# Stepwise substitutions in a minibinder against caspase-3

The target is caspase-3, with this sequence: LENTENGICKTTEEMDWNSSKSEASDPYRYKMDYPCIGTCVVINNKNFHQKTGMGTRNGTDVDAASVANTFKKLGYKVKILNDQTVAQMKKLLLDASKEDHKKNASFVCVMLSHGDEGVIYGTDGCEKFDTLVQCFKGNHCKGLVGKPKLFFIQVSSLWQSTAPGSYRRCVRCWSATVGSWI
The starting minibinder has this sequence: MKPKLIIDLPEYKSLIEKLGEKDGILEIDEKNFKKKDRKYILEIINALPEPLRSIAKKFVEKHFGKLE

Here is the predicted structure of the unmutated complex.
């Protein structure tokens, strides 16, 4: 929902410094030195403005809930953002990149929407993936420099007629198996 | 349905460059997965800490193909 305080962070007393160990000890030691596993942003776009020609993505709410639950169980602070415009997607990702990530080990973003090669739809139009994630690259996001950032993207490109009374079943639309992609 | 996974792992920039990518960013989709050396993809995924490693591996194998 709009409440996002479900993340899990270790206290300072629970942190352990393993960096003095030999490199053969644990290949993950470096990435486990942070008290919080991180933030997971889920963009869940179901309803699209008629001008886009994109149909409703039935079933996406089930997928969003499943993804959110998966990352919550792993300790992520999960934020679900529904039916975002292009401008809203840009703002929420920019804001996420500017959060204080000092105590975070990683960042995850899941994008569930319409899209095509290299682009993803907001409710009102499309935008390039590269543009949306630019704020996380390199020195643009100093708090996540050297930390893993993963973007899981699941887009559909099915068109629906925008004419009244001409509703058609989405031809290559959502199947029940998409909800179990993890 | 077009699944895609983007992994930004700057510490492994040189390994990611062997896959033809730039800036320490590995992008995997259905088209490019078959063209990339799976050994290097697996090496990058194995560099991820748990639980991200398991999730990334499951996502890749479910949607694109086995890594081993």
Every structure and every outcome described here was computed, not measured, so statements about binding are predictions rather than experimental findings.

Step 1. The substitutions were isoleucine 6 to aspartate and arginine 53 to isoleucine, and together they came out far behind the starting design, the first parent sequence, in the prediction. Ile6 sits in the binder's first strand, where its backbone hydrogen-bonded to the target's Phe151 and its side chain lay against the target's Phe151 and Ile153. Arg53, in the third helix, had no steady partner. With both changed, the model found no dependable placement for the binder. A likely reason is that aspartate brings a negative charge to a greasy patch, but the pair was not separated. The parent sequence stayed as it was.

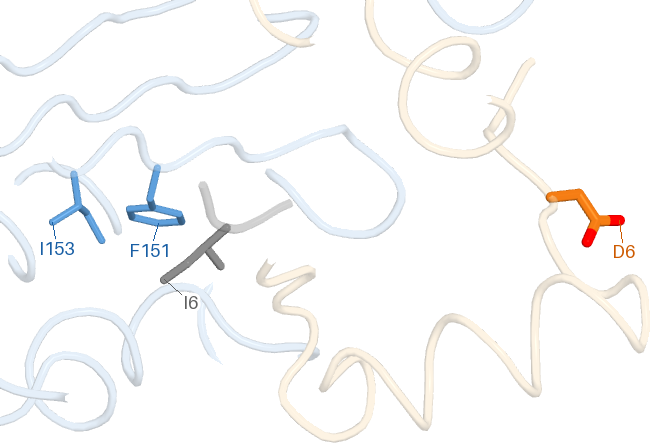
Isoleucine 6 to aspartate, laid onto the earlier design's pose, with the old side chain gray, the new one orange and the target's Phe151 and Ile153 blue. Each close-up shows one of several predicted models, with close polar atoms joined by dashes; only those that persist from model to model count as bonds in the text.

Step 2. Isoleucine 55 to leucine came out level with the parent sequence in the prediction. This third-helix residue had rested on the target's Phe71, Leu74 and Phe152, and leucine kept only the Phe71 contact. Elsewhere, the binder's Asp8 gained a salt bridge with the target's Lys149. Leucine and isoleucine are similar in size and equally nonpolar, which probably explains the small effect. The substitution was not carried forward.

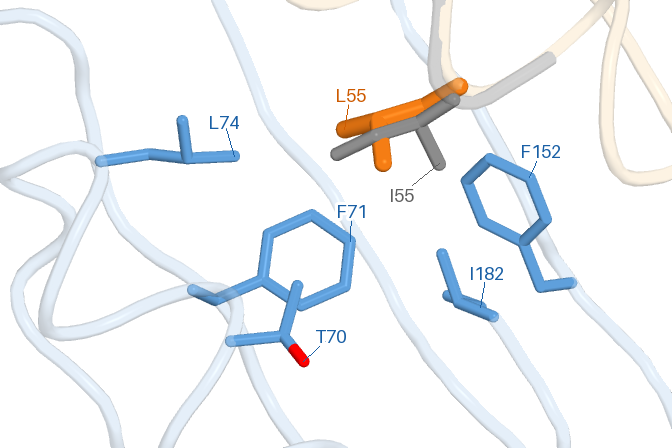
Isoleucine 55 to leucine, with the target's Thr70, Phe71, Leu74, Phe152 and Ile182.

Step 3. Lysine 62 to tyrosine and histidine 63 to asparagine, both in the third helix, came out ahead in the prediction. Lys62 had met only the target's Ser180, through a hydrogen bond and side-chain contact. Tyr62 kept a hydrogen bond to Ser180, added one to the backbone of the target's Ala176, and spread over Ala176, Thr177, Ser180 and Trp181. Position 63 made only slight contact before and after. Because the two arrived together, neither can be credited alone. Both were carried into the new parent sequence.

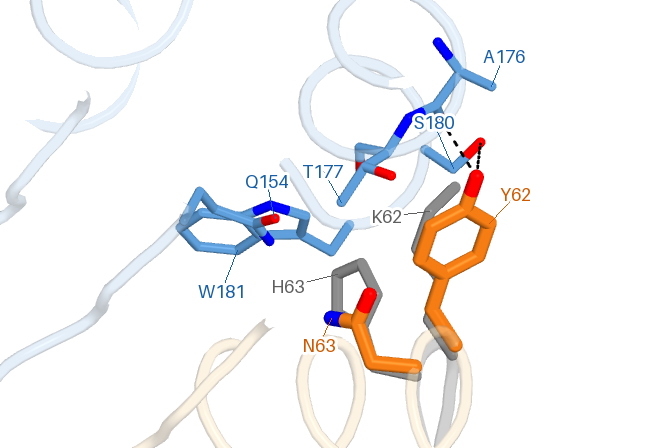
Lysine 62 to tyrosine and histidine 63 to asparagine, with the target's Gln154, Ala176, Thr177, Ser180 and Trp181.

Step 4. With tyrosine 62 to asparagine, the prediction was about even with the parent sequence. Asn62 held on to the target's Ser180, now through a hydrogen bond to its backbone, but gave up Ala176, Thr177 and Trp181. The binder's Arg53 also came near the target's Arg29, a pairing of like charges. Since the smaller polar residue did about as well, the broad tyrosine contact probably does not account for the previous gain by itself. Tyr62 was retained.

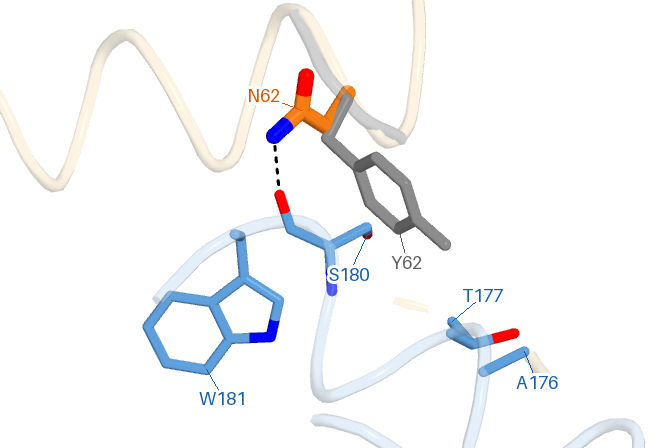
Tyrosine 62 to asparagine, with the target's Ala176, Thr177, Ser180 and Trp181.

Step 5. Leucine 5 to proline and phenylalanine 59 to valine fell far behind in the prediction. Leu5, in the first strand, had touched the target's Phe152. Phe59, in the third helix, had covered the target's Phe152, Gln154 and Trp181. No trustworthy pose emerged for the double variant. Proline cannot donate a backbone hydrogen bond and tends to disrupt strands, while valine is much smaller than phenylalanine, so either change could plausibly be at fault. Neither was kept.

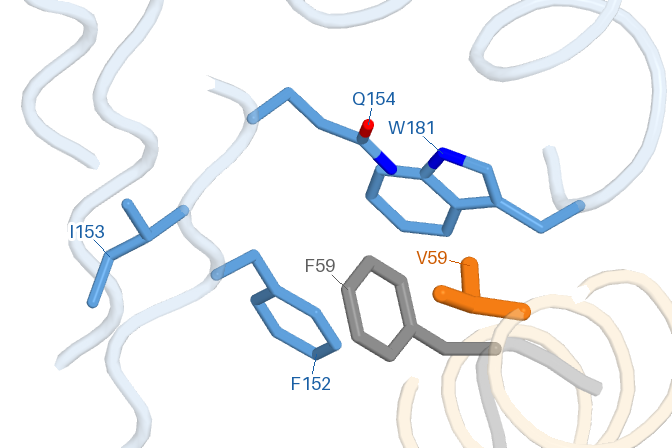
Phenylalanine 59 to valine, laid onto the earlier design's pose, with the target's Phe152, Ile153, Gln154 and Trp181.

Step 6. Proline 51 to valine, in the third helix, came out ahead in the prediction. The direct contacts do not explain this: Pro51 had touched the target's Ile37 and Leu74, and Val51 kept only Ile37. The neighbouring Leu52 changed more, gaining the target's Tyr76 and Val108 while losing Pro148, and the binder's Lys58 now met Trp181. The benefit may therefore have come through the shifted contacts of the nonpolar Leu52. Val51 joined the parent sequence.

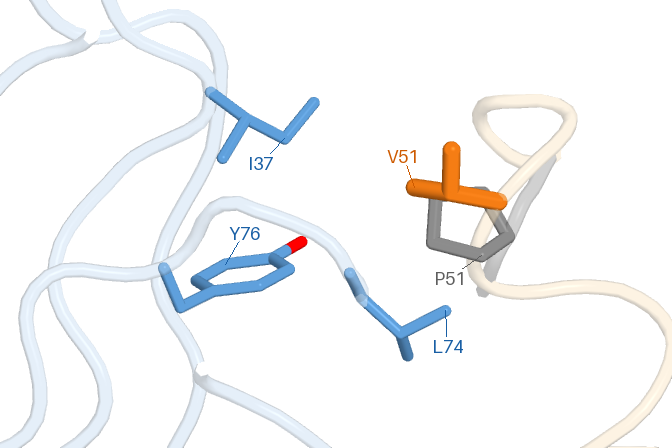
Proline 51 to valine, with the target's Ile37, Leu74 and Tyr76.

Step 7. Isoleucine 7 to tryptophan and valine 51 to tryptophan came out far behind in the prediction. Ile7, in the first strand, had only grazed the target's Lys149 and Leu150, and Val51 rested on Ile37. Once both were tryptophan, the model could not place the binder reliably. The likely problem is bulk, two very large side chains where smaller ones had fitted, though a paired change cannot show which one mattered more. The parent sequence was unchanged.

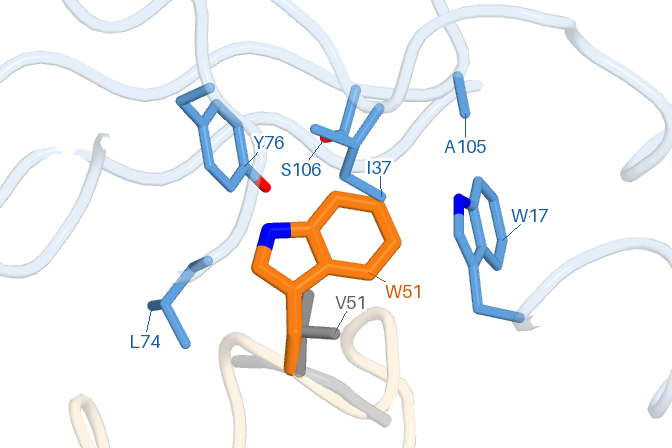
Valine 51 to tryptophan, laid onto the earlier design's pose, with the target's Trp17, Ile37, Leu74, Tyr76, Ala105 and Ser106.

Step 8. Phenylalanine 59 to leucine, made alone, came out far behind in the prediction. In the parent sequence, Phe59 lay against the target's Phe152 and Trp181. Leu59 kept Phe152 but exchanged Trp181 for Trp174. Several binder contacts moved too: Leu48 lost the target's Leu150, Leu52 lost Val108, and Ile6 lost Ile153, while Pro3, Leu5 and Leu9 each gained a partner. Leucine is nonpolar but lacks an aromatic ring, which probably matters beside the target's own aromatic residues. Phe59 stayed.

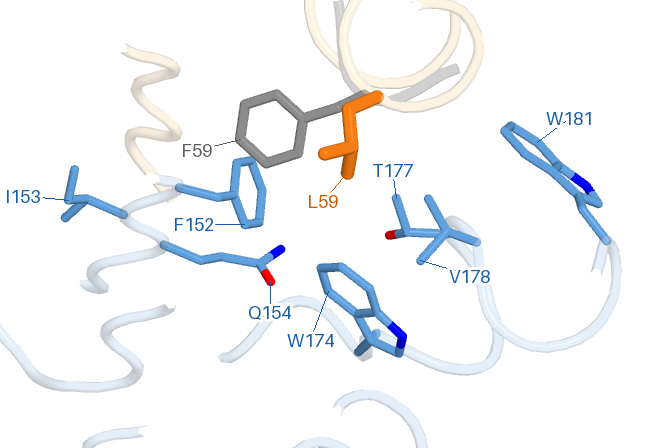
Phenylalanine 59 to leucine, with the target's Phe152, Ile153, Gln154, Trp174, Thr177, Val178 and Trp181.

Step 9. Aspartate 8 to glutamate and valine 51 to proline came out behind in the prediction. Glu8, in the first strand, retained everything Asp8 had with the target's Lys149, namely the backbone hydrogen bond, the salt bridge and the side-chain contact, and added a hydrogen bond to the backbone of Gly138. Pro51 regained Leu74, but the binder's Leu52 lost the target's Tyr76 and Val108. That reverses the shift seen when valine replaced proline, so the proline is the likelier cause, although the glutamate was never tested alone. Asp8 and Val51 remained.

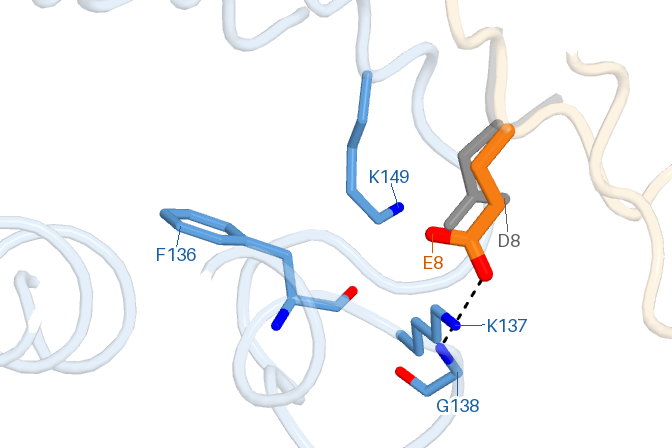
Aspartate 8 to glutamate, with the target's Phe136, Lys137, Gly138 and Lys149.

Step 10. Leucine 48 to aspartate came out far behind in the prediction. Leu48 sits in a loop and had rested on the target's Leu150; with aspartate there, no credible pose was returned. The simplest inference is that a charged side chain is a poor partner for the nonpolar Leu150. Leu48 was kept.

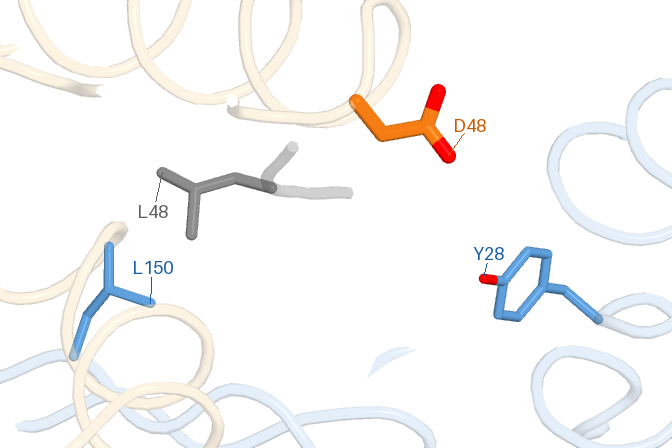
Leucine 48 to aspartate, laid onto the earlier design's pose, with the target's Tyr28 and Leu150.

Step 11. Lysine 2 to leucine made little difference in the prediction, ending level with the parent sequence. At the start of the first strand, Lys2 had formed a backbone hydrogen bond with the target's Val155. Leu2 lacked that bond and lay against the target's Asp116 instead, while the binder's Pro10 picked up Lys147. The contacts do not show clearly why the loss cost so little. Lys2 was retained.

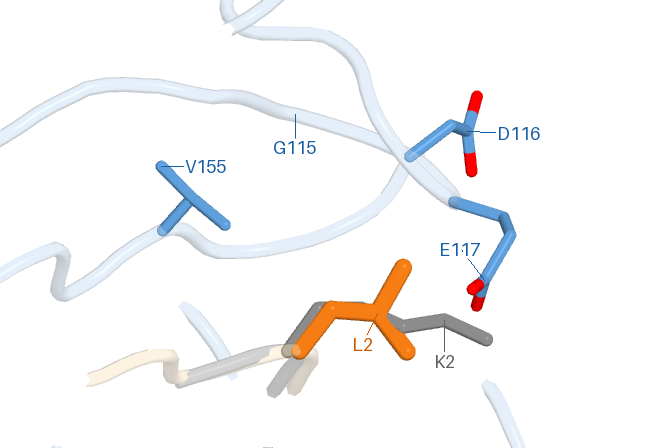
Lysine 2 to leucine, with the target's Gly115, Asp116, Glu117 and Val155.

Step 12. Asparagine 63 to phenylalanine also finished about even in the prediction. Asn63 had hydrogen-bonded to the target's Gln154; Phe63 covered Gln154, Cys170 and Trp174 instead. Around it, the binder's Phe59 gained Trp174 and Tyr62 gained Cys173, but Ile55 lost Trp181 and Tyr62 lost Ser180. The new aromatic contact may have been offset by these losses nearby. The parent sequence kept Asn63.

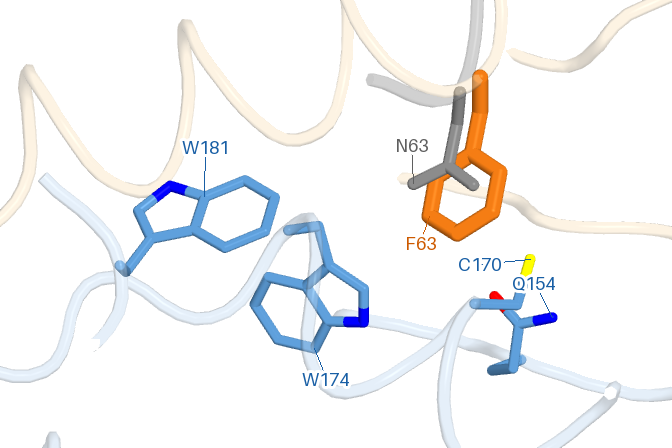
Asparagine 63 to phenylalanine, with the target's Gln154, Cys170, Trp174 and Trp181.

Step 13. Proline 49 to tryptophan and phenylalanine 59 to tyrosine came out far behind in the prediction. Pro49, in a loop, had touched the target's Pro148, and Phe59 had covered Phe152 and Trp181. The double variant gave no pose that could be relied on. Tyrosine keeps the ring but adds a polar hydroxyl, and tryptophan adds considerable bulk; either might be responsible. Neither was adopted.

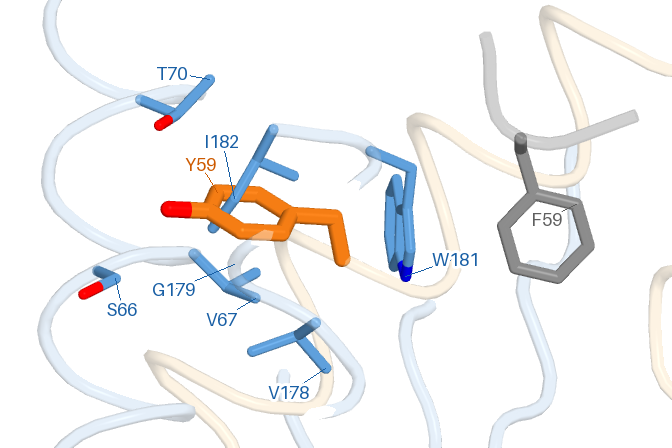
Phenylalanine 59 to tyrosine, laid onto the earlier design's pose, with the target's Ser66, Val67, Thr70, Val178, Gly179, Trp181 and Ile182.

Step 14. Isoleucine 7 to leucine and phenylalanine 59 to alanine came out far behind in the prediction. Leu7 now rested on the target's Leu150, and Ala59 still touched Phe152 and Trp181, so the list of partners at these positions looks intact. Alanine is far smaller than phenylalanine, however, and probably fills much less of the space there. The binder's Lys2 also lost its backbone hydrogen bond with Val155, and Leu52 lost Val108. The parent sequence stood.

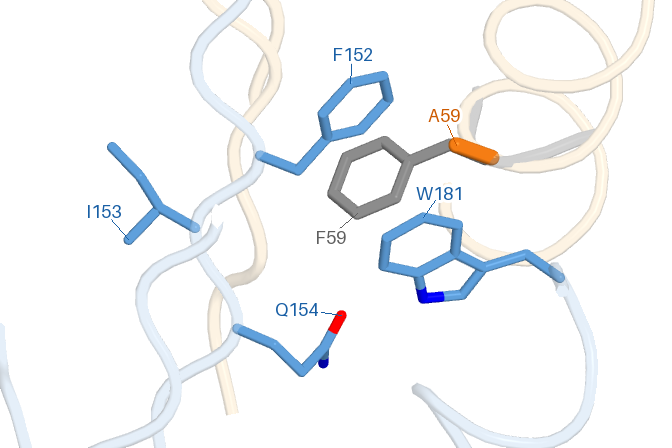
Phenylalanine 59 to alanine, with the target's Phe152, Ile153, Gln154 and Trp181.

Step 15. Leucine 9 to valine came out behind in the prediction. Leu9, in the loop after the first strand, had rested on the target's Pro148, whereas Val9 had no steady partner. Valine is nonpolar too, but smaller, and may simply fall short. The binder's Pro49 gained Met32, while Tyr62 lost Trp181. Leu9 was kept.

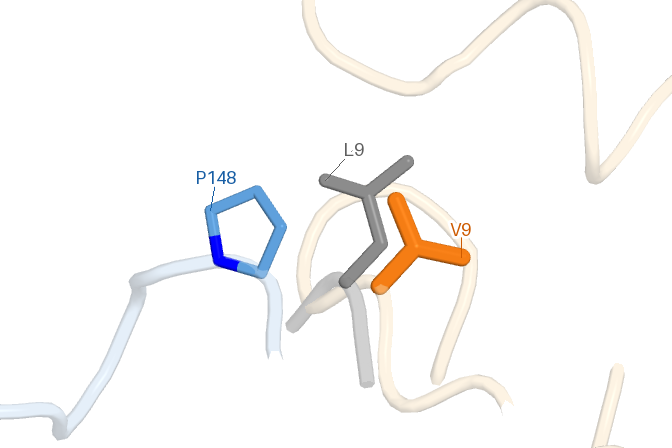
Leucine 9 to valine, with the target's Pro148.

Step 16. Leucine 52 to phenylalanine came out far behind in the prediction, and the contacts do not explain it. Phe52 kept all of Leu52's partners on the target, Tyr76, Val108 and Leu150, and added Ser106. One possibility is that the larger ring crowds a space that leucine already filled. Leu52 was retained.

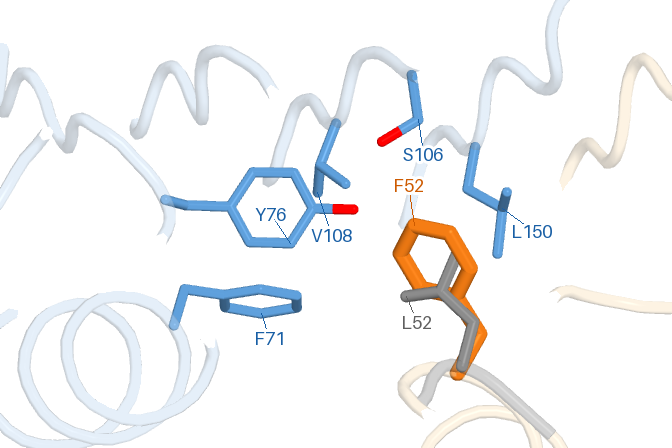
Leucine 52 to phenylalanine, with the target's Phe71, Tyr76, Ser106, Val108 and Leu150.

Step 17. Isoleucine 6 to threonine and aspartate 8 to methionine came out ahead in the prediction. Both positions kept their backbone hydrogen bonds, to the target's Phe151 and Lys149 respectively. Thr6 exchanged Ile153 for Phe129 while staying against Phe151. Met8 gave up the salt bridge with Lys149 but reached Val133, Phe136, Lys137, Lys149 and Phe151. The long, nonpolar methionine probably suits that largely greasy surface, although the threonine's share is unknown. Both were carried forward.

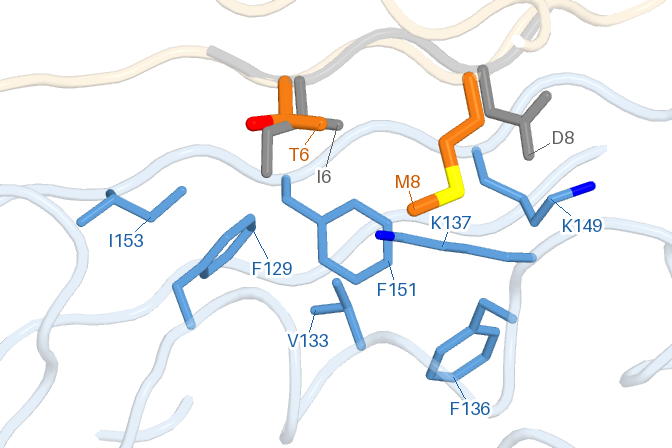
Aspartate 8 to methionine and isoleucine 6 to threonine, with the target's Phe129, Val133, Phe136, Lys137, Lys149, Phe151 and Ile153.

The overall best design is this last parent sequence, which carries Thr6, Met8, Val51, Tyr62 and Asn63 and is predicted to be far ahead of the starting design: MKPKLTIMLPEYKSLIEKLGEKDGILEIDEKNFKKKDRKYILEIINALPEVLRSIAKKFVEYNFGKLE

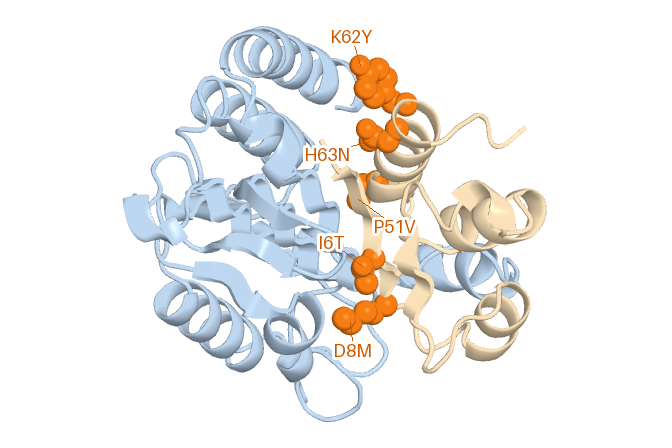
The whole final complex, with the target pale blue, the binder pale orange and the side chains that differ from the start shown as orange spheres.

What the predictions favor is a binder that pairs its first strand with the target's strand from Lys149 to Val155 and lays a nonpolar helix face beside it. In the strand, the backbones of positions 2, 4, 6 and 8 make the pairing. Position 8 favors a long nonpolar side chain and position 6 accepts threonine, though those two were only seen to help together.

In the helix, position 59 is the most demanding. It calls for phenylalanine: leucine alone was far behind, and valine, tyrosine and alanine were too, each alongside another change. Position 52 calls for leucine and not the larger phenylalanine, position 51 favors valine over proline, and position 55 accepts isoleucine or leucine. In the loops, leucine suits position 48, against Leu150, and position 9, against Pro148.

Positions 2, 62 and 63 are more forgiving, since quite different side chains there came out level. The clearest thing to avoid is a charge facing Leu150. Aspartate at position 6, proline at position 5 and tryptophan at positions 7, 49 or 51 also look unwise, with less certainty, because each was tested only in combination.